Designing a minibinder against the iron donor protein CyaY

The target is the iron donor protein CyaY from a Planctomycetota bacterium.

Target sequence: MDDHAFGKLADAVMARLFAILQDEDPDELDCDLAMGVLTMEFADGKKCVLNRQAAAHQLWLAEGATAWHFALDDAGRFVDTKGRGELTAVLGDVLSRRLGRRIELRKA

Starting binder: SSEEFAELYKENLEVVEEVKELMKQVGASDEEIEEVYQDVINFLEMAIKYYDEDLAEAMAEQLEGSQEQLEELKEKLKAAQ

Backbone model:
């Protein structure tokens, strides 16, 4: 996949996640998407950040002391390089834990 | 540590400049070069912005990962010359 095709796919995934998360109460979860970075701020001022890494053709997530690198698989899903799950599942679990309620990022 | 973070940040800046020059030498388009270069700059700005918050350990890990990926890209570009 060339850098332009990756950029379009990554931008589409990040925009979809942003659109889903904008429905949440901003006092509980305040999101911003700019310059290839999706920032998710919780009520306590702590953050989870997702960014595009064009050189690696990956999406990278950071929360607390943990970092994930999601690489594109043959099915078009972003999957953690250390086998800790798919992007929407991992991020959904992170947000659910931080918000104390279930957040679903996948659509049927 | 903040000293380790600053060194990783500086190393990323150095290697991305080398990658940019190598991309020019192998004939990459201006658009391809800018997408890689600007994406790394945006990532580095994010890393320094959030390092002083609860994300310090994750940002240090991301900087190490970024340097590794950029070094790999640099070696691929050298092989393509």
């Amino acid at each position: 996949m060339d850098d332009h095709a990756f950029g379009k796919l990554a931008d589409a995934v990040m925009a979809r996640l942003f659109a889903i998360l904008q429905d949440e109460d901003p006092d509980e979860l305040d999101c911003d998407l700019a310059m290839g970075v999706l920032t998710m701020e919780f009520a306590d001022g702590k953050k989870c950040v997702l960014n595009r890494q064009a050189a690696a053709h990956q999406l990278w997530l950071a929360e607390g002391a943990t970092a994930w690198h999601f690489a594109l698989d043959d099915a078009g899903r972003f999957v953690d390089t250390k086998g800790r799950g798919e992007l929407t599942a991992v991020l959904g679990d992170v947000l659910s834990r931080r918000l104390g309620r279930r957040i679903e990022l996948r659509k049927a | 540590s903040s000293e380790e973070f600053a060194e990783l940040y500086k190393e990323n800046l150095e290697v991305v400049e080398e990658v940019k020059e190598l991309m020019k030498q192998v004939g990459a388009s201006d658009e391809e070069i800018e997408e890689v270069y600007q994406d790394v700059i945006n990532f580095l700005e994010m890393a320094i912005k959030y390092y002083d918050e609860d994300l310090a350990e994750a940002m240090a890990e991301q900087l190490e990962g970024s340097q590794e990926q950029l070094e790999e890209l640099k070696e691929k570009l050298k092989a393509a010359q």

Every structure and binding outcome here is a computational prediction, and none comes from an assay.

Is the F43P mutant predicted to outperform its parent, the starting binder? No, it falls far short. Phe43, in the binder's second helix, rests against the target's Gln53 and Trp60, whereas proline only grazes Asn51 and Gln53. The binder's Asp39 also loses its hydrogen bond to the backbone of target Ala54. Proline probably both removes a useful aromatic surface and strains the helix.

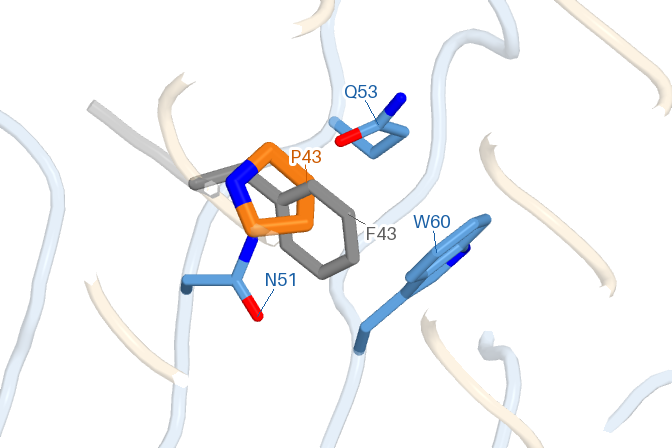
F43P beside target Asn51, Gln53 and Trp60, with the old side chain gray, the new one orange and target residues blue. Throughout, dashed lines are the polar contacts of just the one model drawn; the description keeps to bonds found in a majority of the models.

If we swap in E53Q/L55I/L70R/L73V, does the modelled hold on the target change? Yes, it weakens sharply, and no reliable binding position emerges. In the parent, loop residue Glu53 forms a salt bridge with target Lys47, and Leu55, in the third helix, lies against target Lys47, Val49 and Ala62 through Gly64. Leu70 and Leu73 only skim target Ala55. The loss cannot be assigned to any one mutation.

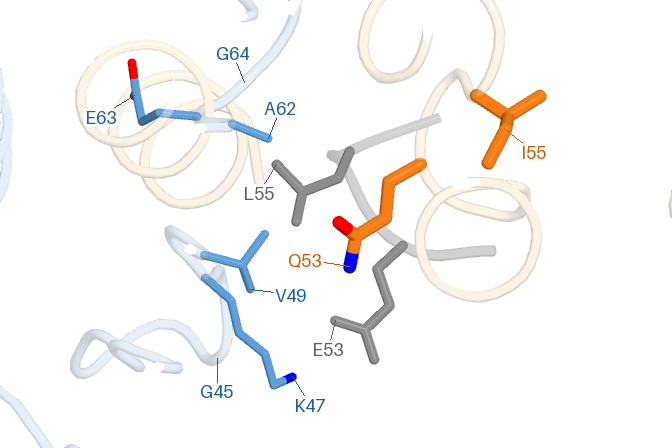
L55I and E53Q laid onto the parent's pose, near target Lys47, Val49 and Ala62 through Gly64.

Does D39Y disrupt the binder's predicted association with the target? Yes, severely. Asp39, in the second helix, makes a salt bridge with target Arg52 and a hydrogen bond to the Ala54 backbone. Tyrosine still touches and hydrogen-bonds to Arg52, but gives up the charge pairing and the backbone bond. A short, acidic side chain seems well matched to this spot.

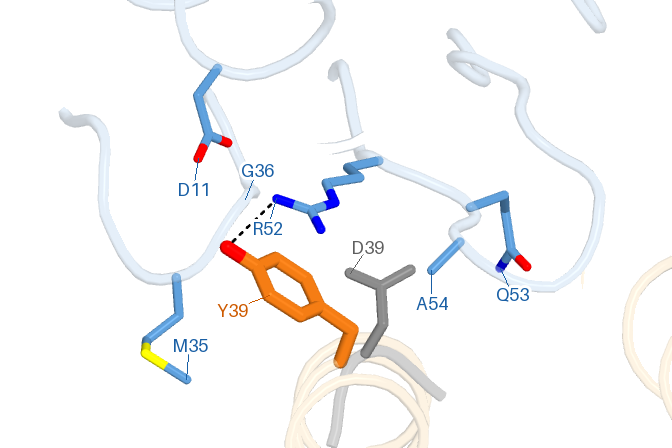
D39Y with target Arg52, Gln53 and Ala54.

Is E32Q expected to bind better than the parent? No, they perform alike. Neither glutamate nor glutamine at this second-helix position keeps up a contact with the target, so removing the charge appears to matter little. The parent stays.

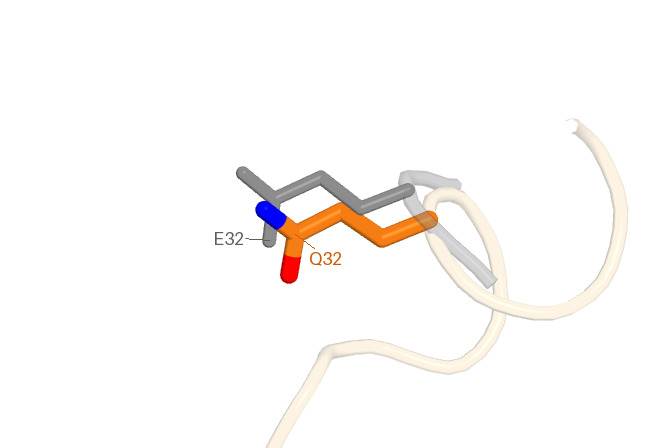
E32Q, with no target residue near enough to be drawn.

With M59I swapped in, does the binder hold on any differently in the model? Yes, it loses hold. Met59, in the third helix, brushes target Val49 and Ala62, and isoleucine makes no lasting contact. Such light contacts hardly explain the drop, though a side chain that branches close to the backbone may fit the binder's helix less well.

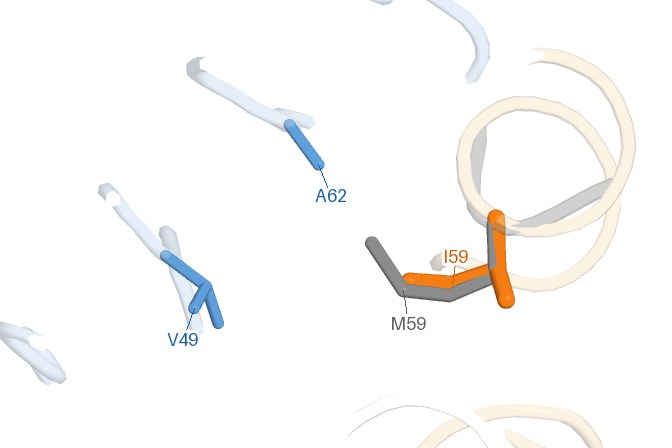
M59I with target Val49 and Ala62.

Is Q69E predicted to disrupt association? No, association is essentially unaffected. Glutamate has nearly the shape of glutamine and sits against the same target residues, Ala56 and Trp60. The added charge brings no evident benefit at this third-helix position, and the parent keeps Gln69.

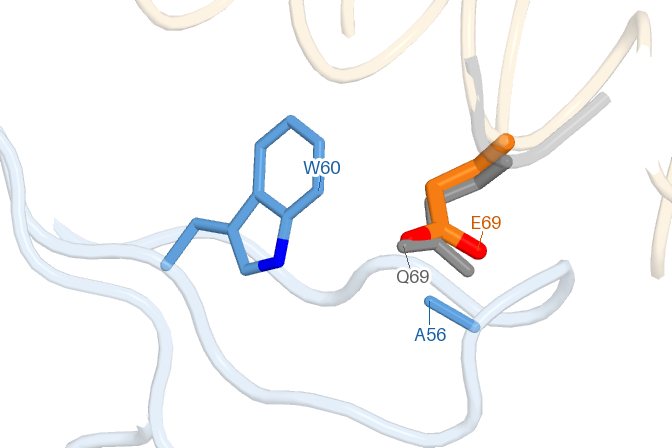
Q69E with target Ala56 and Trp60.

Does Q69T outperform the parent in predicted binding? Yes, it does. Threonine trades glutamine's contact with target Trp60 for one with Ala55, while keeping Ala56. Elsewhere, the binder's Met59 settles against target Val49, and its Leu55 slips off Gly64. A compact side chain with a methyl group plausibly suits these small alanines better than a long polar one. This mutant becomes the parent.

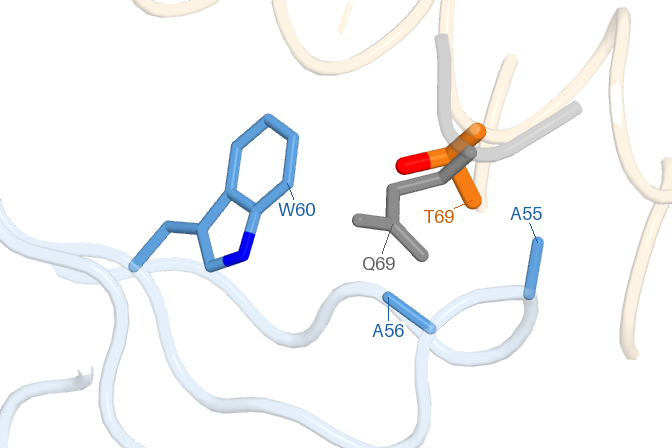
Q69T with target Ala55, Ala56 and Trp60.

If we swap in E35F, is the binder expected to hold on differently? Yes, it holds on better. In the parent, Glu35 of the second helix leans only on target Asp3, another acid. Phenylalanine spreads across Asp3, His4 and Gly7 on a target helix and reaches Arg52 and Ala54. Glycine's lack of a side chain likely leaves room for the ring, which covers more surface and brings no negative charge. E35F joins Q69T in the parent.

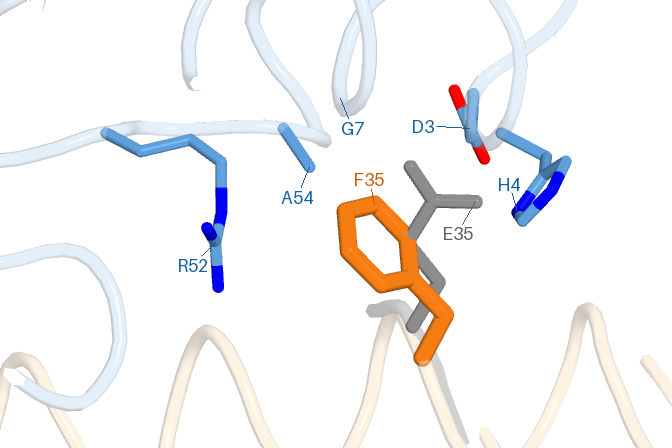
E35F with target Asp3, His4, Gly7, Arg52 and Ala54.

Does N42I/M46R/E53N/L55N disrupt the modelled association? Yes, greatly. In the second helix, Ile42 still touches target Met35 but cannot make asparagine's hydrogen bond to its backbone. Met46 lies across target Val37, Val49 and Asn51, of which arginine keeps only Val37. Asn55 retains just a trace of leucine's packing, and position 53 has no stable contact before or after. Placing polar groups on a largely nonpolar surface is a likely cost, though no mutation is tested alone.

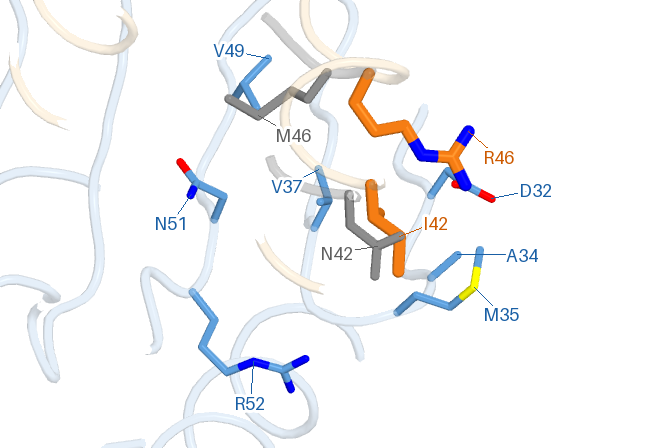
M46R and N42I with target Met35, Val37, Val49 and Asn51.

Is F35Y/Y50V/E57I/A58E predicted to outbind the parent? No, it does far worse, and the model cannot place it on the target with confidence. In the parent, Tyr50 hydrogen-bonds to target Thr39 and covers Lys47 and Val49, while Glu57 and Ala58 touch target Ala65 and Ala62, respectively. Valine is probably too short to stand in for tyrosine, and glutamate may crowd the space at 58. The effect of the added hydroxyl at 35 cannot be separated from these.

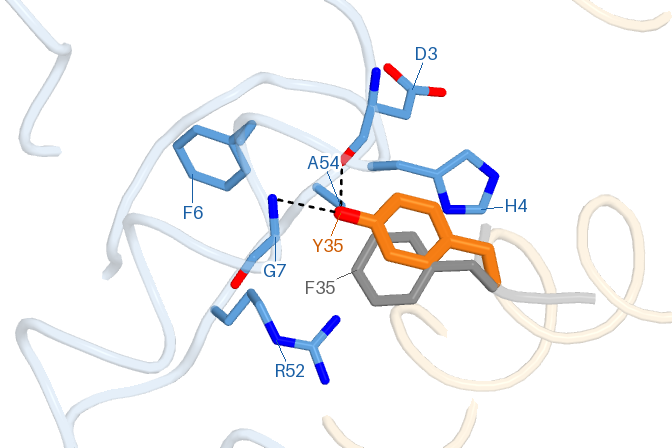
F35Y with target Asp3, His4, Gly7, Arg52 and Ala54.

Does swapping in E32D alter the predicted hold? Not really; it is much as before. Both acids sit near the like charge of target Asp3, and shortening the side chain leaves that unchanged. The parent keeps Glu32.

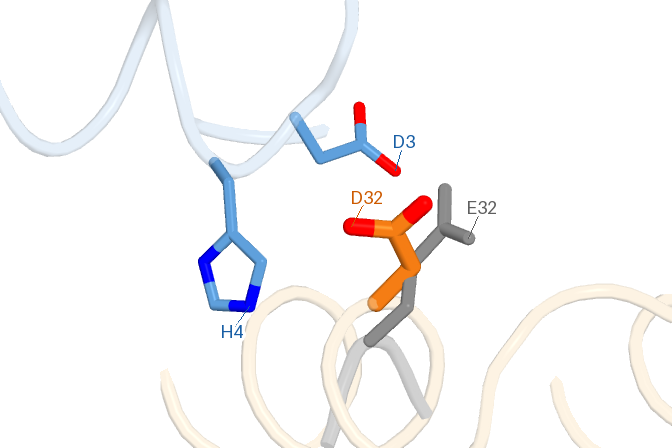
E32D with target Asp3 and His4.

Is F43N/L55Q/A58L/E61L expected to disrupt association? Yes, by a wide margin. Asn43 gains a hydrogen bond to target Asn51 but abandons Gln53 and Trp60, and Gln55 scarcely reaches target Lys47. Leu58 touches target Ala62 just as alanine does, while Leu61 loses glutamate's salt bridge with target Lys82 and its contact with Ala67. The binder's Gln62 also leaves Trp60. Together, the mutations seem to give up more packing and charge pairing than the new polar contacts can repay.

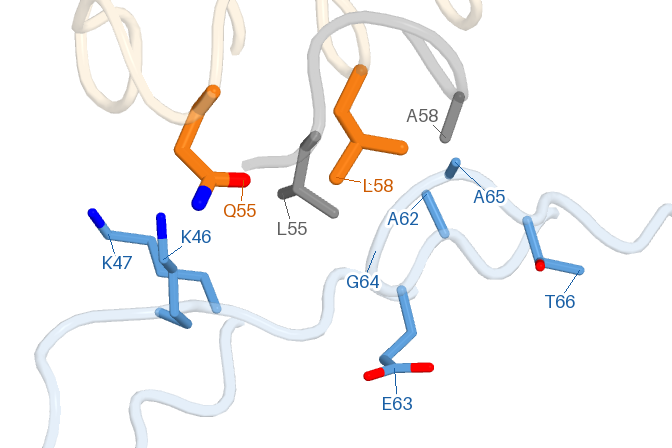
A58L and L55Q with target Lys47 and Ala62 through Thr66.

Does M46V/Y50W/L55Y/T69L outperform the parent in the model? No, it underperforms badly. Val46 keeps target Val37 and Val49 but not Asn51. Trp50 loses the hydrogen bond to target Thr39 and the contact with Val49. Tyr55 reaches target Val49 but leaves Ala62 and Glu63, and Leu69 shifts from target Ala55 to Gln53. The replacements are all largely hydrophobic, which suggests that shape matters here as well as nonpolar character.

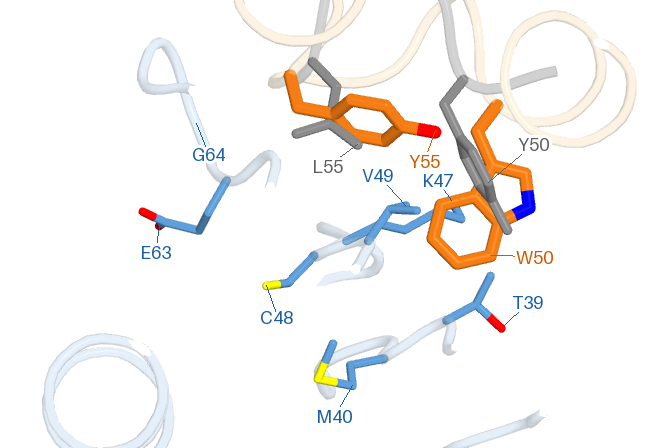
L55Y and Y50W with target Thr39, Lys47, Val49, Glu63 and Gly64.

If we swap in E32D/E53S/M59Y/G65S, does the predicted hold change? Yes, it strengthens. Asp32 now hydrogen-bonds to the backbone of target Asp3 and His4 and to the His4 side chain, despite the nearby negative charges of Asp2 and Asp3. In the third helix, Ser65 packs against target Trp60 and His69, which glycine hardly reaches, and hydrogen-bonds to His69. Tyr59 rests on target Ala62, while Ser53 makes no lasting contact.

Nearby, the binder's Val36 gains target Ala54 and Ala55 as Phe35 lets go of Asp3 and Ala54, suggesting a small shift of the second helix. Since E32D alone makes no appreciable difference, the gain presumably depends on the other mutations or on the combination. All four pass into the parent.

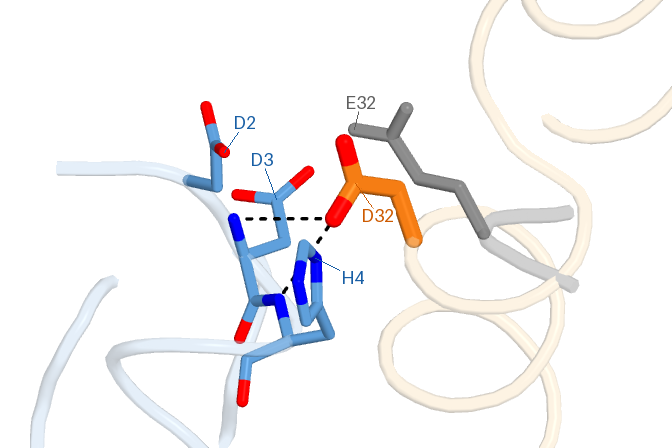
E32D with target Asp2, Asp3 and His4.

Does D32N/M46F/L55K/S66L disrupt the computed association? Yes, strongly. Asn32 keeps the hydrogen bond to the backbone of target His4 but loses aspartate's others. Phe46, like methionine in this parent, touches only target Val37, and Leu66 adds target Gln53 to serine's contact with Trp60. Lys55 leaves target Ala62 through Gly64 for Lys47, bonding to its backbone but bringing positive charges together. The binder's Ala58 and Glu61 also lose packing, so the third helix may be less well seated.

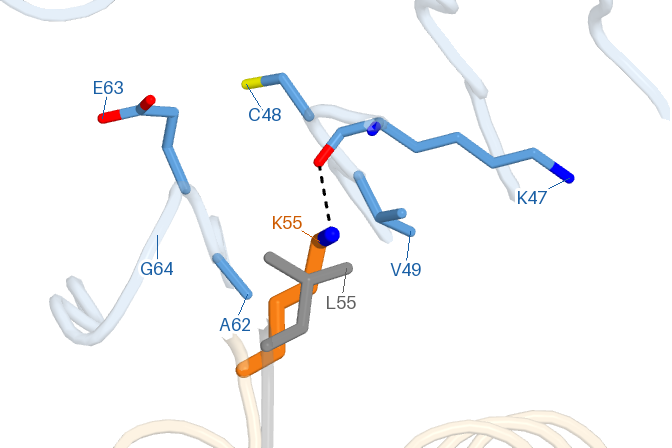
L55K with target Lys47, Val49 and Ala62 through Gly64.

Is M23P/D39W/F43S/A58N predicted to bind better than the parent? No, it is far worse, with no dependable placement on the target. Met23 only grazes target Asp3, but proline could distort the binder's first helix. Tryptophan cannot replace the salt bridge from Asp39 to target Arg52, serine lacks the ring that Phe43 sets against target Trp60, and asparagine adds polar bulk where Ala58 meets target Ala62, Thr66 and Ala67. Any of these could contribute.

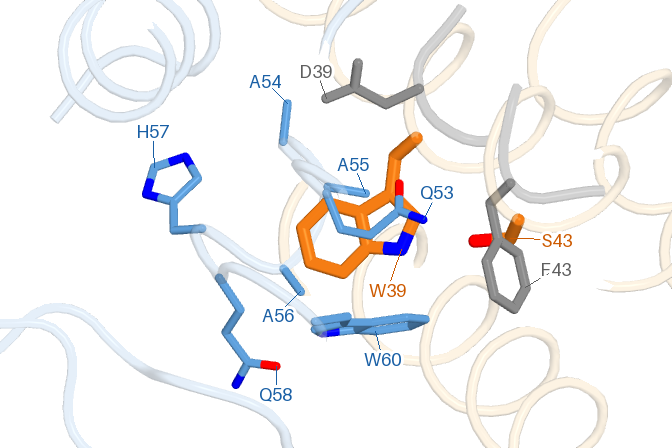
D39W and F43S laid onto the parent's pose, near target Gln53, Ala54 and Trp60.

The best design overall carries E32D/E35F/E53S/M59Y/G65S/Q69T. It is predicted to bind far better than the starting binder, and its interface is modelled with confidence.

Final binder: SSEEFAELYKENLEVVEEVKELMKQVGASDEDIEFVYQDVINFLEMAIKYYDSDLAEAYAEQLESSQETLEELKEKLKAAQ

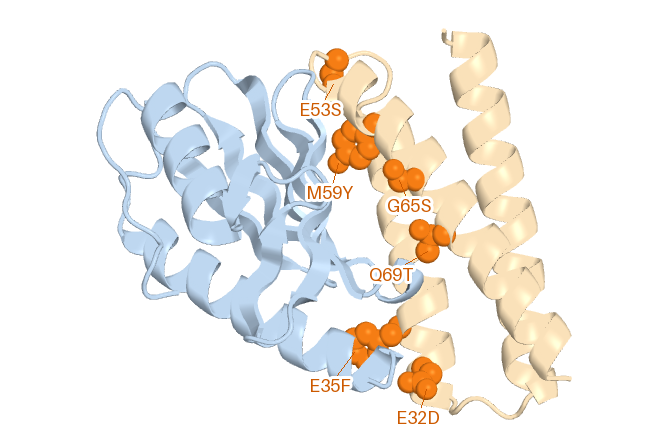
The final complex, with the target pale blue, the binder pale orange and side chains that differ from the start as orange spheres.

What does this target want from a binder? The predictions favor an interface carried by the second and third helices. The clearest evidence, from single mutations, supports phenylalanine at binder position 35 over target His4, Gly7 and Arg52, aspartate at 39 paired with Arg52, phenylalanine at 43 against Trp60, and a compact threonine at 69 beside Ala55 and Ala56.

Combined mutations give less certain support for keeping the binder's Met46, Tyr50 and Leu55 on the target's strands and adjoining loop, a small Ala58, and Glu61 opposite target Lys82. They also favor short hydrogen-bonding side chains: Asp32 by target His4, Asn42 by the Met35 backbone and Ser65 by His69. Tyrosine at 59 is compatible with improved predicted binding, whereas isoleucine there weakens it.

The predictions argue against proline within the binder's helices, aromatic bulk in place of Asp39, and losing the ring at 43. Replacing Leu55 also looks risky, since every mutant that does so fares far worse, though always with other mutations alongside.